# Antibody side chains against an acidic and aromatic surface of a Listeria protein

Carboxylates are costly to strip of water unless a partner replaces their hydrogen bonds, whereas aromatic rings favor close packing. An antibody Fv had to accommodate both at a helix-and-loop site on an exonuclease domain-containing protein from Listeria. All structures and effects described here were computed by prediction and may not reflect real binding.

Target sequence: MNHLDYVVFDFETANGSRTSPCSIGLVKYINGQKDSELYQLINPEEDFYPSNIRVHGIYPEDVWDAPNWLEAYPSIMSFIGDLPVAAHFATFDVNVFRATTEKYGLPLPENSYFCSCVLSQKILPLRSHKLNLVADYFGISFEHHHALEDAEVAADIVRELANIQRADSIAALVDSIGYQFGQINGSNFVKQKKTRSR

Starting Fv: VH: EVQLVESGGGLVKPGGSLKLSCAASGFKSNFYTESWVRQTPEKRLELVAHIGHDDSKTYYPDTVKGRFTISRDNAKNTLYLQMSSLKSEDTAMYYCTRRIIGKKYKIYWGQGTTLTVSS VL: DIVMTQSHKFMSTSVGDRVSITCKASQDILMNLAWYQQRPGQSPKLLIYSADDRYTGVPDRFTGSGSGTDFTFTISSVQAEDLAVYYCQQRYQMPTTFGGGTKLEIK

A model of the two together, with the target as the first chain:
């Protein structure tokens, strides 16, 4: 039975603040197969720095009539549902999620989270586990820095890592590297401690 | 090989209506925004309508708000501008533009179609 | 709305000369400024975006500079085919707005 059910997300930010997402890409896998995707431009209601624009190519004009995070939140949460979520360098993307959610006075979701970069570090014999290098290891094409494309690549990486570990669920995959899930509204994604389980 | 082609311009009396079309061909990206920009006889350039990436968000300056409607038919890859209650000051060359969202900055202009509003 | 002002409606120059066209924004737009060329009978053609980035295929003689409210477009060595009207455009906020244009005449 294949219970690889997860969502991978990726943010692009307008400036150096965690409160400034200007796009989110989400990809959902059910039973190890891509089920659906969501790409949403976000109006951060903050200025764009030229350095950020050079990285992702999203200009202020592109998001002028996009929803802000408050307006986009219901659709994003409906897409995620109760599934565990991941990002490549999840500490960054989860902190963006936390900061922008708090900026608009919204409750943080209880969803568990994990990190595809940490999984890659523990499983793959690479010197660097940046998204493009891990993608290259698996022969996955990667041409543009775009939140949906980056999320899709990371989602494929999670499936490949599950295959290497012979894990038939995300819980089994995370356990196979000696880690425990983080929660968006709580603890971070960290190594298991040798204490009684909870 | 990418191309935007406007059509539907012509001569209309004040108070009349007209619908402009912009046919797009050769584009591969689905991530874009589109606008109608007009150039008056005095050669001033003005935005008159904008439609966002997800089709649900539009913008109109006050000068045309309530009279002009931008819309898109994705199956035909065609952008429209429905104009009503036309005024002489709407006389202009009308261009459609497409901004491709991505790392390399890309924006495309059509060749334009002329609207003349005259008694 | 952000008003974009090009103080010179006309400029006259000779082939080989250096010419600069200015544009002033009514408020800080950071570097969100584009320059267009419109030759007679043609649609506007983007030359410069983000104040100083040359669009694909644009010759090196065309440059942009400035930030905030004051912007400059420079042709380092004018060619005969540079006869056109040049427009600045702010892309900082909606509605995007254009300058009134500067017509470059070649002697």
């Amino acid at each position: 039975m294949n219970h690889l059910d997860y969502v991978v997300f990726d943010f692009e930010t307008a400036n150096g603040s965690r409160t400034s997402p200007c796009s989110i890409g989400l990809v959902k896998y059910i039973n190890g197969q891509k089920d659906s995707e969501l790409y949403q431009l976000i109006n951060p209601e903050e200025d764009f720095y030229p350095s950020n624009i050079r990285v992702h190519g999203i200009y202020p004009e592109d998001v002028w009539d996009a929803p802000n995070w408050l307006e986009a939140y219901p659709s994003i949460m409906s897409f995620i549902g109760d599934l565990p979520v991941a990002a490549h360098f999840a500490t960054f993307d989860v902190n963006v999620f936390r900061a922008t959610t708090e900026k608009y006075g919204l409750p943080l979701p209880e969803n568990s989270y994990f990190c595809s970069c940490v999984l890659s570090q523990k499983i793959l014999p690479l010197r660097s586990h940046k998204l493009n290098l891990v993608a290259d290891y698996f022969g996955i094409s990667f041409e543009h820095h775009h939140a949906l494309e980056d999320a899709e690549v990371a989602a494929d990486i999670v499936r490949e890592l599950a295959n290497i570990q012979r894990a038939d669920s995300i819980a089994a995959l995370v356990d196979s590297i000696g880690y425990q899930f983080g929660q968006i509204n709580g603890s971070n994604f960290v190594k298991q401690k040798k204490t009684r389980s909870r | 090989e990418v191309q935007l082609v406007e059509s539907g311009g012509g001569l209309v009396k004040p108070g009349g209506s007209l619908k402009l079309s912009c046919a797009a061909s050769g584009f591969k990206s689905n991530f874009y925004t589109e606008s109608w920009v007009r150039q008056t006889p005095e050669k001033r350039l003005e935005l008159v309508a904008h439609i966002g990436h997800d089709d649900s968000k539009t913008y109109y300056p006050d000068t045309v708000k309530g009279r002009f409607t931008i819309s898109r038919d994705n199956a035909k890859n065609t952008l429209y501008l429905q104009m009503s209650s036309l005024k002489s000051e709407d006389t202009a060359m009308y261009y459609c533009t497409r901004r491709i969202i991505g790392k390399k900055y890309k924006i495309y202009w059509g060749q334009g179609t002329t609207l003349t509003v005259s008694s | 709305d952000i008003v974009m002002t090009q103080s010179h409606k006309f400029m006259s120059t000779s082939v080989g000369d250096r010419v600069s066209i200015t544009c002033k924004a009514s408020q800080d737009i950071l570097m969100n400024l584009a320059w267009y060329q419109q030759r007679p009978g043609q649609s506007p053609k983007l030359l410069i975006y983000s104040a100083d980035d040359r669009y694909t295929g644009v010759p090196d003689r065309f440059t942009g500079s400035g930030s905030g409210t004051d912007f400059t477009f420079t042709i380092s060595s004018v060619q005969a085919e540079d006869l056109a009207v040049y427009y600045c455009q702010q892309r900082y906020q909606m509605p995007t707005t254009f300058g009134g244009g500067t017509k470059l005449e070649i002697k």

Numbering is sequential along each chain rather than by an antibody scheme. Binder residues carry HC (heavy chain) or LC (light chain), and unprefixed residues belong to the target. Each step was made on, and compared with, the best design so far, termed the template.

## The heavy chain at the acidic patch

Step 1 introduced HC p.Arg99Leu/HC p.Tyr105Phe in CDR-H3. HC Arg99 had formed salt bridges with Glu61 and Asp62 and a hydrogen bond to the Gly57 backbone. HC Tyr105 had hydrogen-bonded to Glu61, and both had rested against Tyr59. For this variant, predicted affinity fell sharply, and no reliable complex emerged. Removing the charge and the hydroxyl together probably left the carboxylates short of partners.

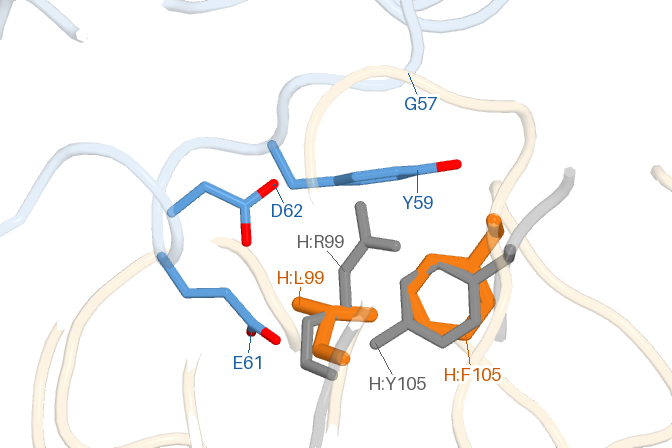
HC p.Arg99Leu/HC p.Tyr105Phe beside Gly57, Tyr59, Glu61 and Asp62, with old side chains gray, new ones orange and target residues blue. Throughout, dashed lines are the polar contacts of just the one model drawn; the description keeps to bonds found in a majority of the models.

Step 2 made HC p.Thr33Glu/HC p.Gly52Glu in CDR-H1 and CDR-H2. The threonine had lacked a stable contact, and the glycine had grazed Asp65. Under these mutations, predicted binding was far worse. The antibody could not be placed with confidence, plausibly because the acidic patch repelled the added carboxylates.

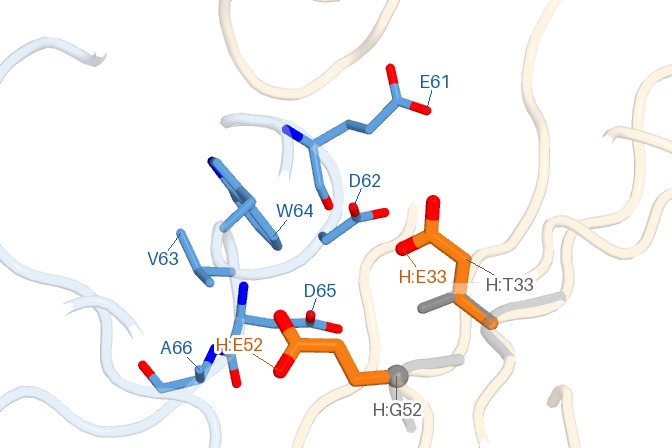
HC p.Thr33Glu/HC p.Gly52Glu superimposed on the template's pose, near Glu61, Asp62, Trp64 and Asp65.

## The rim of the site

In step 3, HC p.Lys103Glu replaced a CDR-H3 lysine that had lain against His145. This charge reversal left predicted binding essentially as it was, and the template stood. The glutamate only brushed Arg54, His56 and Gly57, suggesting that charge mattered little at this edge.

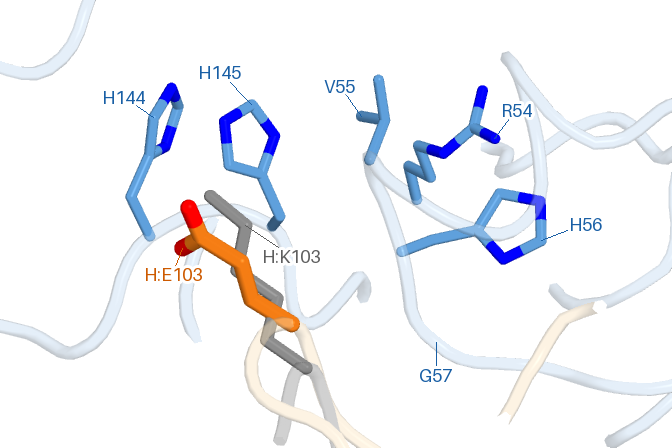
HC p.Lys103Glu with Arg54, His56, Gly57 and His145.

Step 4 combined HC p.His53Trp/HC p.Gly102His/LC p.Leu30Gln. HC His53 had contacted Leu41, HC Gly102 had skimmed His56 and Gly57, and LC Leu30 had leaned on Asp47. The predicted result was parity with the template, which was retained. The tryptophan covered Tyr39 and Leu41, the histidine hydrogen-bonded to Glu143, and the glutamine to Asp47, while LC Asp53 paired with Arg54. These peripheral bonds may merely have replaced bonds to water.

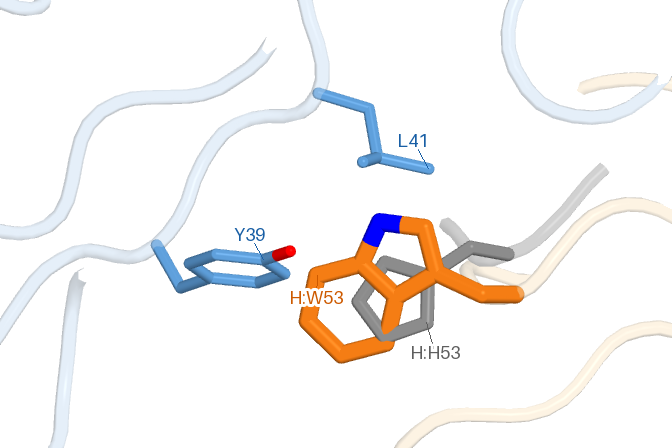
HC p.His53Trp with Tyr39 and Leu41.

## Around Glu61, Asp62 and Asp65

Step 5 returned to the unengaged CDR-H1 threonine with HC p.Thr33Arg. The binder bearing it outperformed the template in predicted binding and took its place. The arginine formed salt bridges with Asp62 and Asp65 and hydrogen-bonded to the Glu61 backbone, although HC His53 eased off Leu41. A long cationic side chain apparently suited this acidic spot, consistent with the loss when glutamate was placed here in step 2.

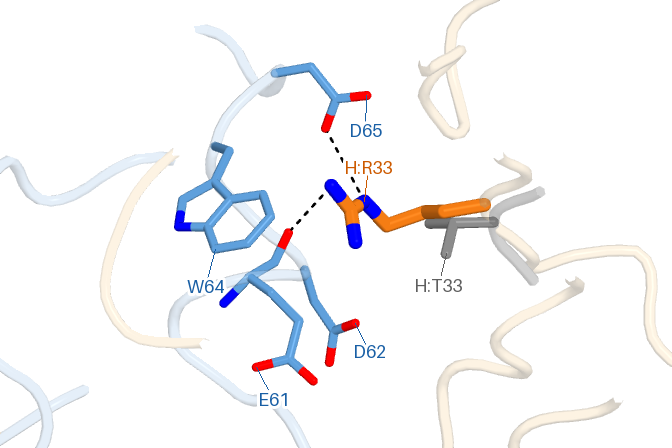
HC p.Thr33Arg with Glu61, Asp62, Trp64 and Asp65.

Step 6 examined HC p.Ile51Met/HC p.Lys57Arg/HC p.Arg99Phe. In CDR-H2, the isoleucine had grazed Asp65 and the lysine had packed against it, while HC Arg99 had held Gly57, Glu61 and Asp62. Predicted binding was greatly diminished. The methionine remained marginal, and HC Arg57 gained a salt bridge with Glu71 and a hydrogen bond to the Asp65 backbone. However, the phenylalanine scarcely reached Glu61 and Asp62, and HC Arg33 lost its bonds to Glu61 and Asp65. Losing the central charge probably outweighed the outlying gains.

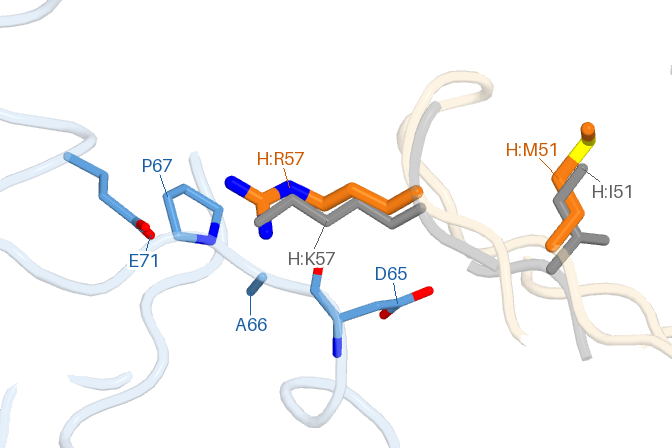
HC p.Ile51Met/HC p.Lys57Arg with Asp65, Ala66, Pro67 and Glu71.

Step 7 made HC p.Arg99Glu/LC p.Asn32Trp/LC p.Tyr92Trp. Besides the same arginine, it replaced an asparagine that had brushed Pro60 and a tyrosine that had hydrogen-bonded to Asp47 and, through its backbone, to Trp64. Predicted affinity fell steeply, and no dependable pose remained. A glutamate facing Glu61 and Asp62 was a likely cause, though the bulky indoles could have contributed.

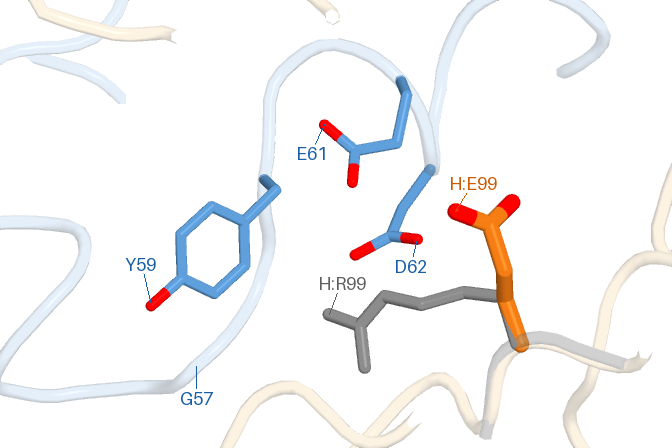
HC p.Arg99Glu superimposed on the template's pose, with Gly57, Tyr59, Glu61 and Asp62.

Step 8 introduced HC p.Lys103Thr/HC p.Tyr105Trp. The lysine had only skirted the rim, whereas the tyrosine had engaged Tyr59 and Glu61. Under this pair, modelled binding was much worse. The threonine stayed peripheral, and the tryptophan kept Tyr59 but not the hydrogen bond to Glu61. HC Arg99 also lost Glu61, and light-chain contacts with Trp64 lapsed, despite new packing elsewhere. Because HC position 103 had tolerated glutamate, replacement of the tyrosine was the likelier cause.

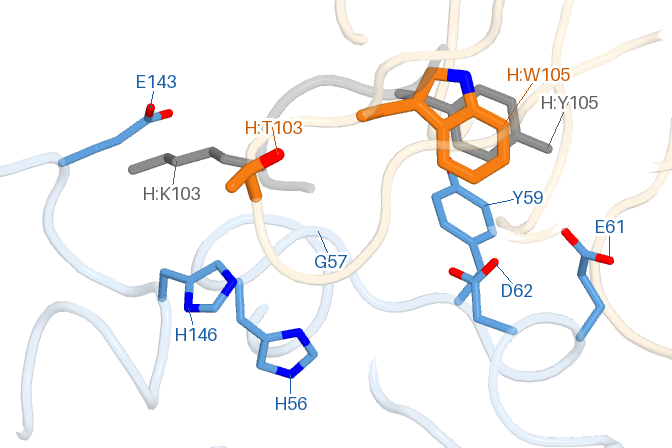
HC p.Lys103Thr/HC p.Tyr105Trp with His56, Gly57, Tyr59, Glu61 and Glu143.

In step 9, HC p.Gly52Pro replaced a glycine whose backbone had hydrogen-bonded to Asp65. This CDR-H2 mutation left predicted binding about the same and was not adopted. Proline, which has no amide hydrogen, packed against Asp65 instead, and HC Arg33 traded its Asp65 salt bridge for contact with Glu61. The changes may have roughly cancelled.

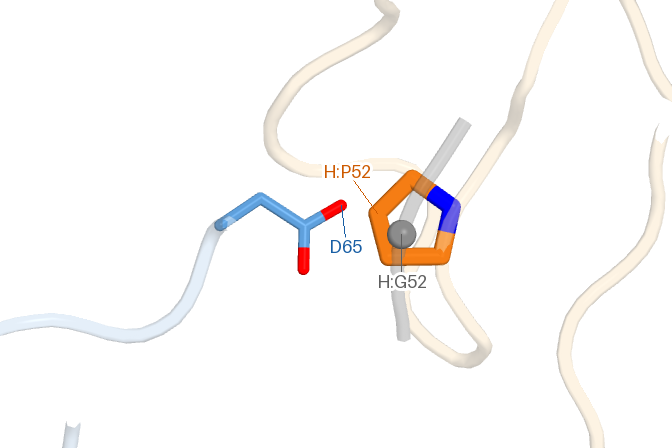
HC p.Gly52Pro beside Asp65.

## Tyr59 and its neighbors

Step 10 made LC p.Asn32Asp/LC p.Arg91Ile. The CDR-L1 asparagine had grazed Pro60, and the CDR-L3 arginine had formed a salt bridge with Glu61. The predicted result was a large loss relative to the template. The aspartate packed against Pro60 and the isoleucine against Tyr59 and Glu61, while HC Arg33 switched its salt bridge from Asp65 to Glu61. Removing a cation and adding an anion near Glu61 probably cost more than the packing returned.

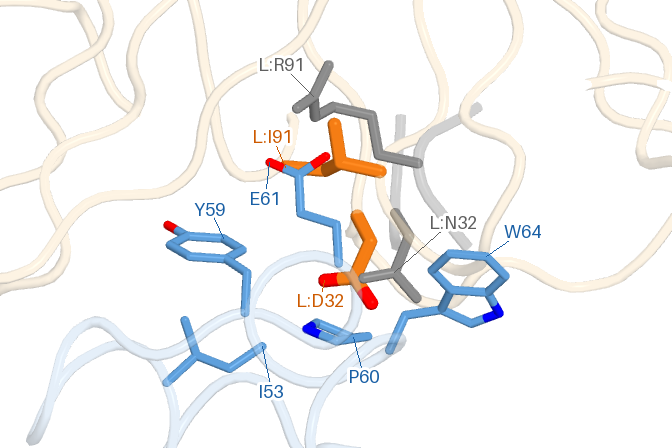
LC p.Asn32Asp/LC p.Arg91Ile with Tyr59, Pro60 and Glu61.

Step 11 combined HC p.Arg99His/LC p.Tyr49Val, replacing the arginine bound to Gly57, Glu61 and Asp62 and a framework tyrosine that had lain against Tyr59. This binder underperformed the template in predicted binding. The histidine met Tyr59 and hydrogen-bonded to Asp62, but the valine hardly reached Tyr59. The pose shifted, and HC Tyr105 lost its bond to Glu61. Histidine, shorter and mostly neutral, seemed only a partial substitute for arginine.

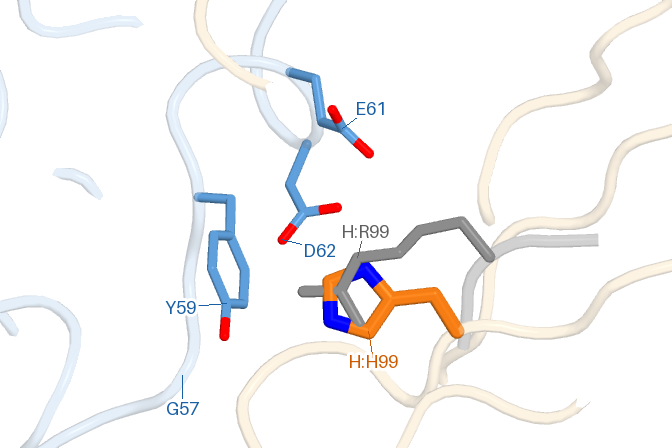
HC p.Arg99His with Gly57, Tyr59, Glu61 and Asp62.

## The aromatic residues Tyr39, Tyr59 and Trp64

Step 12 examined HC p.Phe31Gly/LC p.Thr96Val. The CDR-H1 phenylalanine had packed against Tyr39, and the CDR-L3 threonine against Trp64. Predicted binding was diminished. The glycine made no lasting contact, and the valine only grazed Glu61. CDR-H2 gained contacts with Trp64 and Asp65, while HC Arg33 lost its hold on Glu61 and Asp62. Leaving Tyr39 without its partner side chain may have contributed to the loss.

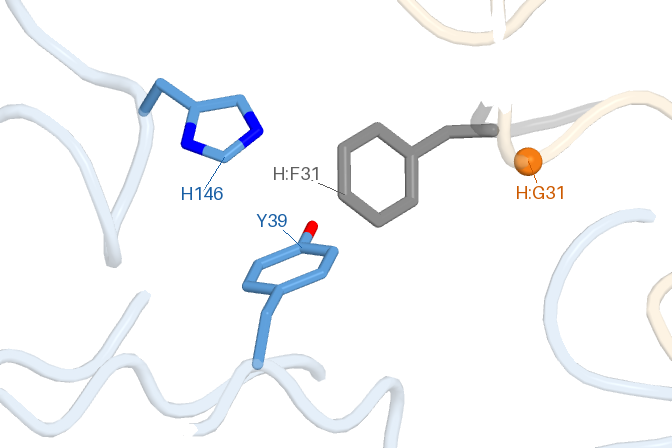
HC p.Phe31Gly with Tyr39 and His146.

In step 13, LC p.Tyr49Phe removed the hydroxyl from the framework ring adjoining Tyr59. Predicted affinity stayed about level, and the template was kept. The phenylalanine touched Tyr59 only lightly, and LC Tyr92 lost its backbone hydrogen bond to Trp64. Neither that bond nor the hydroxyl appeared to contribute much.

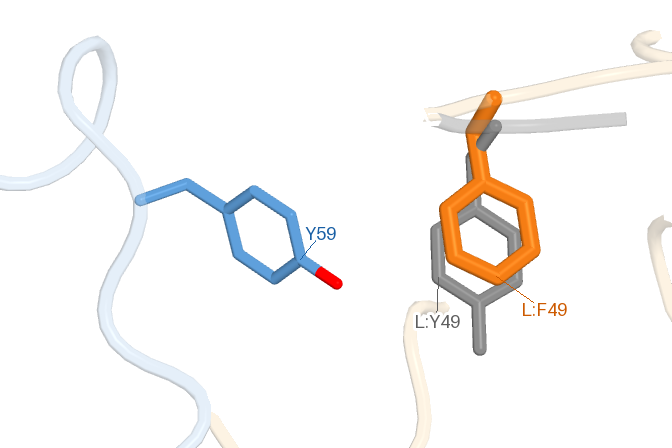
LC p.Tyr49Phe beside Tyr59.

Step 14 made HC p.Phe31Leu/HC p.His53Gln/LC p.Thr96Leu. The original residues had, respectively, packed against Tyr39, brushed Leu41 and Asp65, and packed against Trp64. Under these mutations, predicted binding was better, and the variant became the template. HC Leu31 lightly touched Tyr39 and Leu41, the HC Gln53 backbone hydrogen-bonded to Asp65, and LC Leu96 had no persistent contact. HC His50 and HC Tyr59 settled against Trp64, and HC Arg33 moved from Asp62 toward Asp65. Step 12 had produced a similar rearrangement with the opposite outcome, so the contacts did not fully explain the gain. Keeping a hydrophobic side chain near Tyr39 may have helped, but no mutation was isolated.

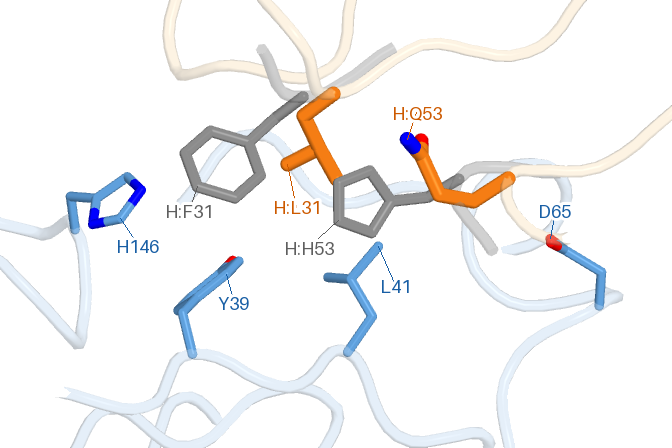
HC p.Phe31Leu/HC p.His53Gln with Tyr39, Leu41 and Asp65.

In step 15, HC p.Thr58Ser/HC p.Tyr59Leu altered a threonine that had grazed Trp64 and a tyrosine that had packed against it. This CDR-H2 pair strengthened predicted binding and was carried forward. The serine and leucine made the same respective contacts, and HC Arg99 lost its salt bridge with Glu61. Leucine may have fitted the indole better, but the contacts offered no clear explanation.

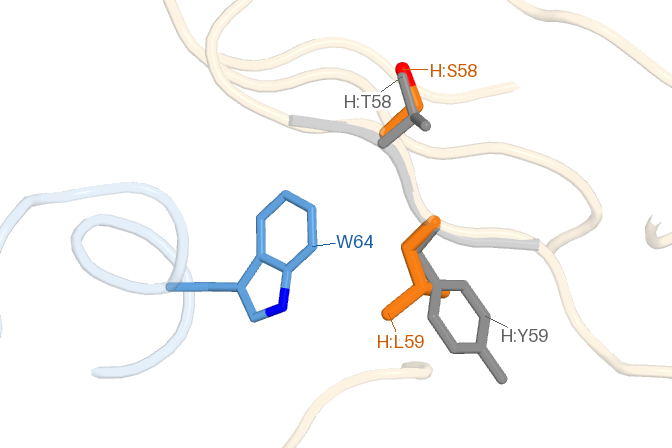
HC p.Thr58Ser/HC p.Tyr59Leu beside Trp64.

## The edge near Arg54 and His56

Step 16 combined HC p.Gly102Pro/LC p.Met31Glu/LC p.Asp52Gly. The glycine had skimmed His56 and Gly57, the methionine had rested on Pro50, and the aspartate had grazed Arg54. The predicted result was a loss relative to the template. The proline packed against His146, the glutamate kept Pro50 and formed a salt bridge with Arg54, and the new glycine had no stable partner. These contacts did not account for the decline, which might have reflected proline constraining CDR-H3.

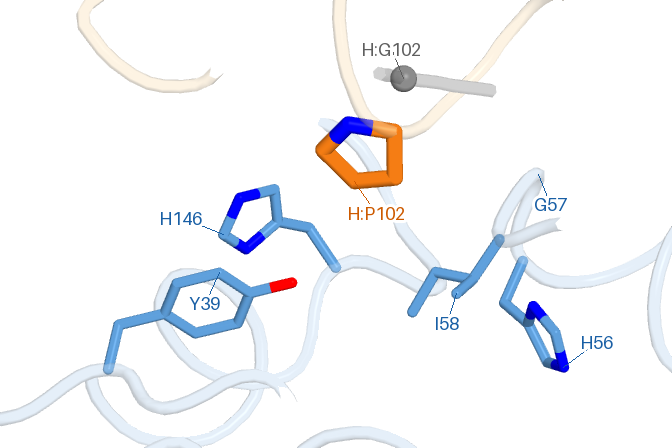
HC p.Gly102Pro with Tyr39, His56, Gly57 and His146.

## The resulting design

The best design came from step 15 and carried HC p.Phe31Leu/HC p.Thr33Arg/HC p.His53Gln/HC p.Thr58Ser/HC p.Tyr59Leu/LC p.Thr96Leu. Its predicted binding far exceeded that of the starting Fv, and its interface was modelled with confidence.

Final Fv: VH: EVQLVESGGGLVKPGGSLKLSCAASGFKSNLYRESWVRQTPEKRLELVAHIGQDDSKSLYPDTVKGRFTISRDNAKNTLYLQMSSLKSEDTAMYYCTRRIIGKKYKIYWGQGTTLTVSS VL: DIVMTQSHKFMSTSVGDRVSITCKASQDILMNLAWYQQRPGQSPKLLIYSADDRYTGVPDRFTGSGSGTDFTFTISSVQAEDLAVYYCQQRYQMPLTFGGGTKLEIK

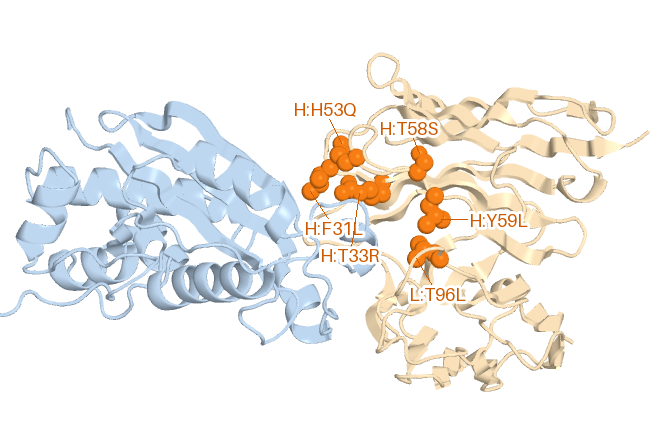
The final complex, with the target pale blue, the binder pale orange and the side chains that differ from the start as orange spheres.

## What the target wants from a binder

The predictions favored cations and hydrogen-bond donors facing Glu61, Asp62 and Asp65. In the final design, HC Arg33 paired with Asp65, HC Arg99 with Asp62, and LC Arg91 with Glu61, which also accepted a hydrogen bond from HC Tyr105. HC Arg33 was the only gain traced to a single mutation. Every variant replacing one of the other three fared worse, although always with accompanying mutations.

Around this core, the predictions favored moderate hydrophobic side chains, with HC Leu59 against Trp64 and HC Leu31 against Tyr39 and Leu41. HC position 103 tolerated charge reversal and LC position 49 the loss of its hydroxyl, while extra rim bonds brought no evident benefit. The predictions argued against adding carboxylates near the acidic patch, exchanging its polar partners for nonpolar ones and, less firmly, stripping the side chain from HC position 31.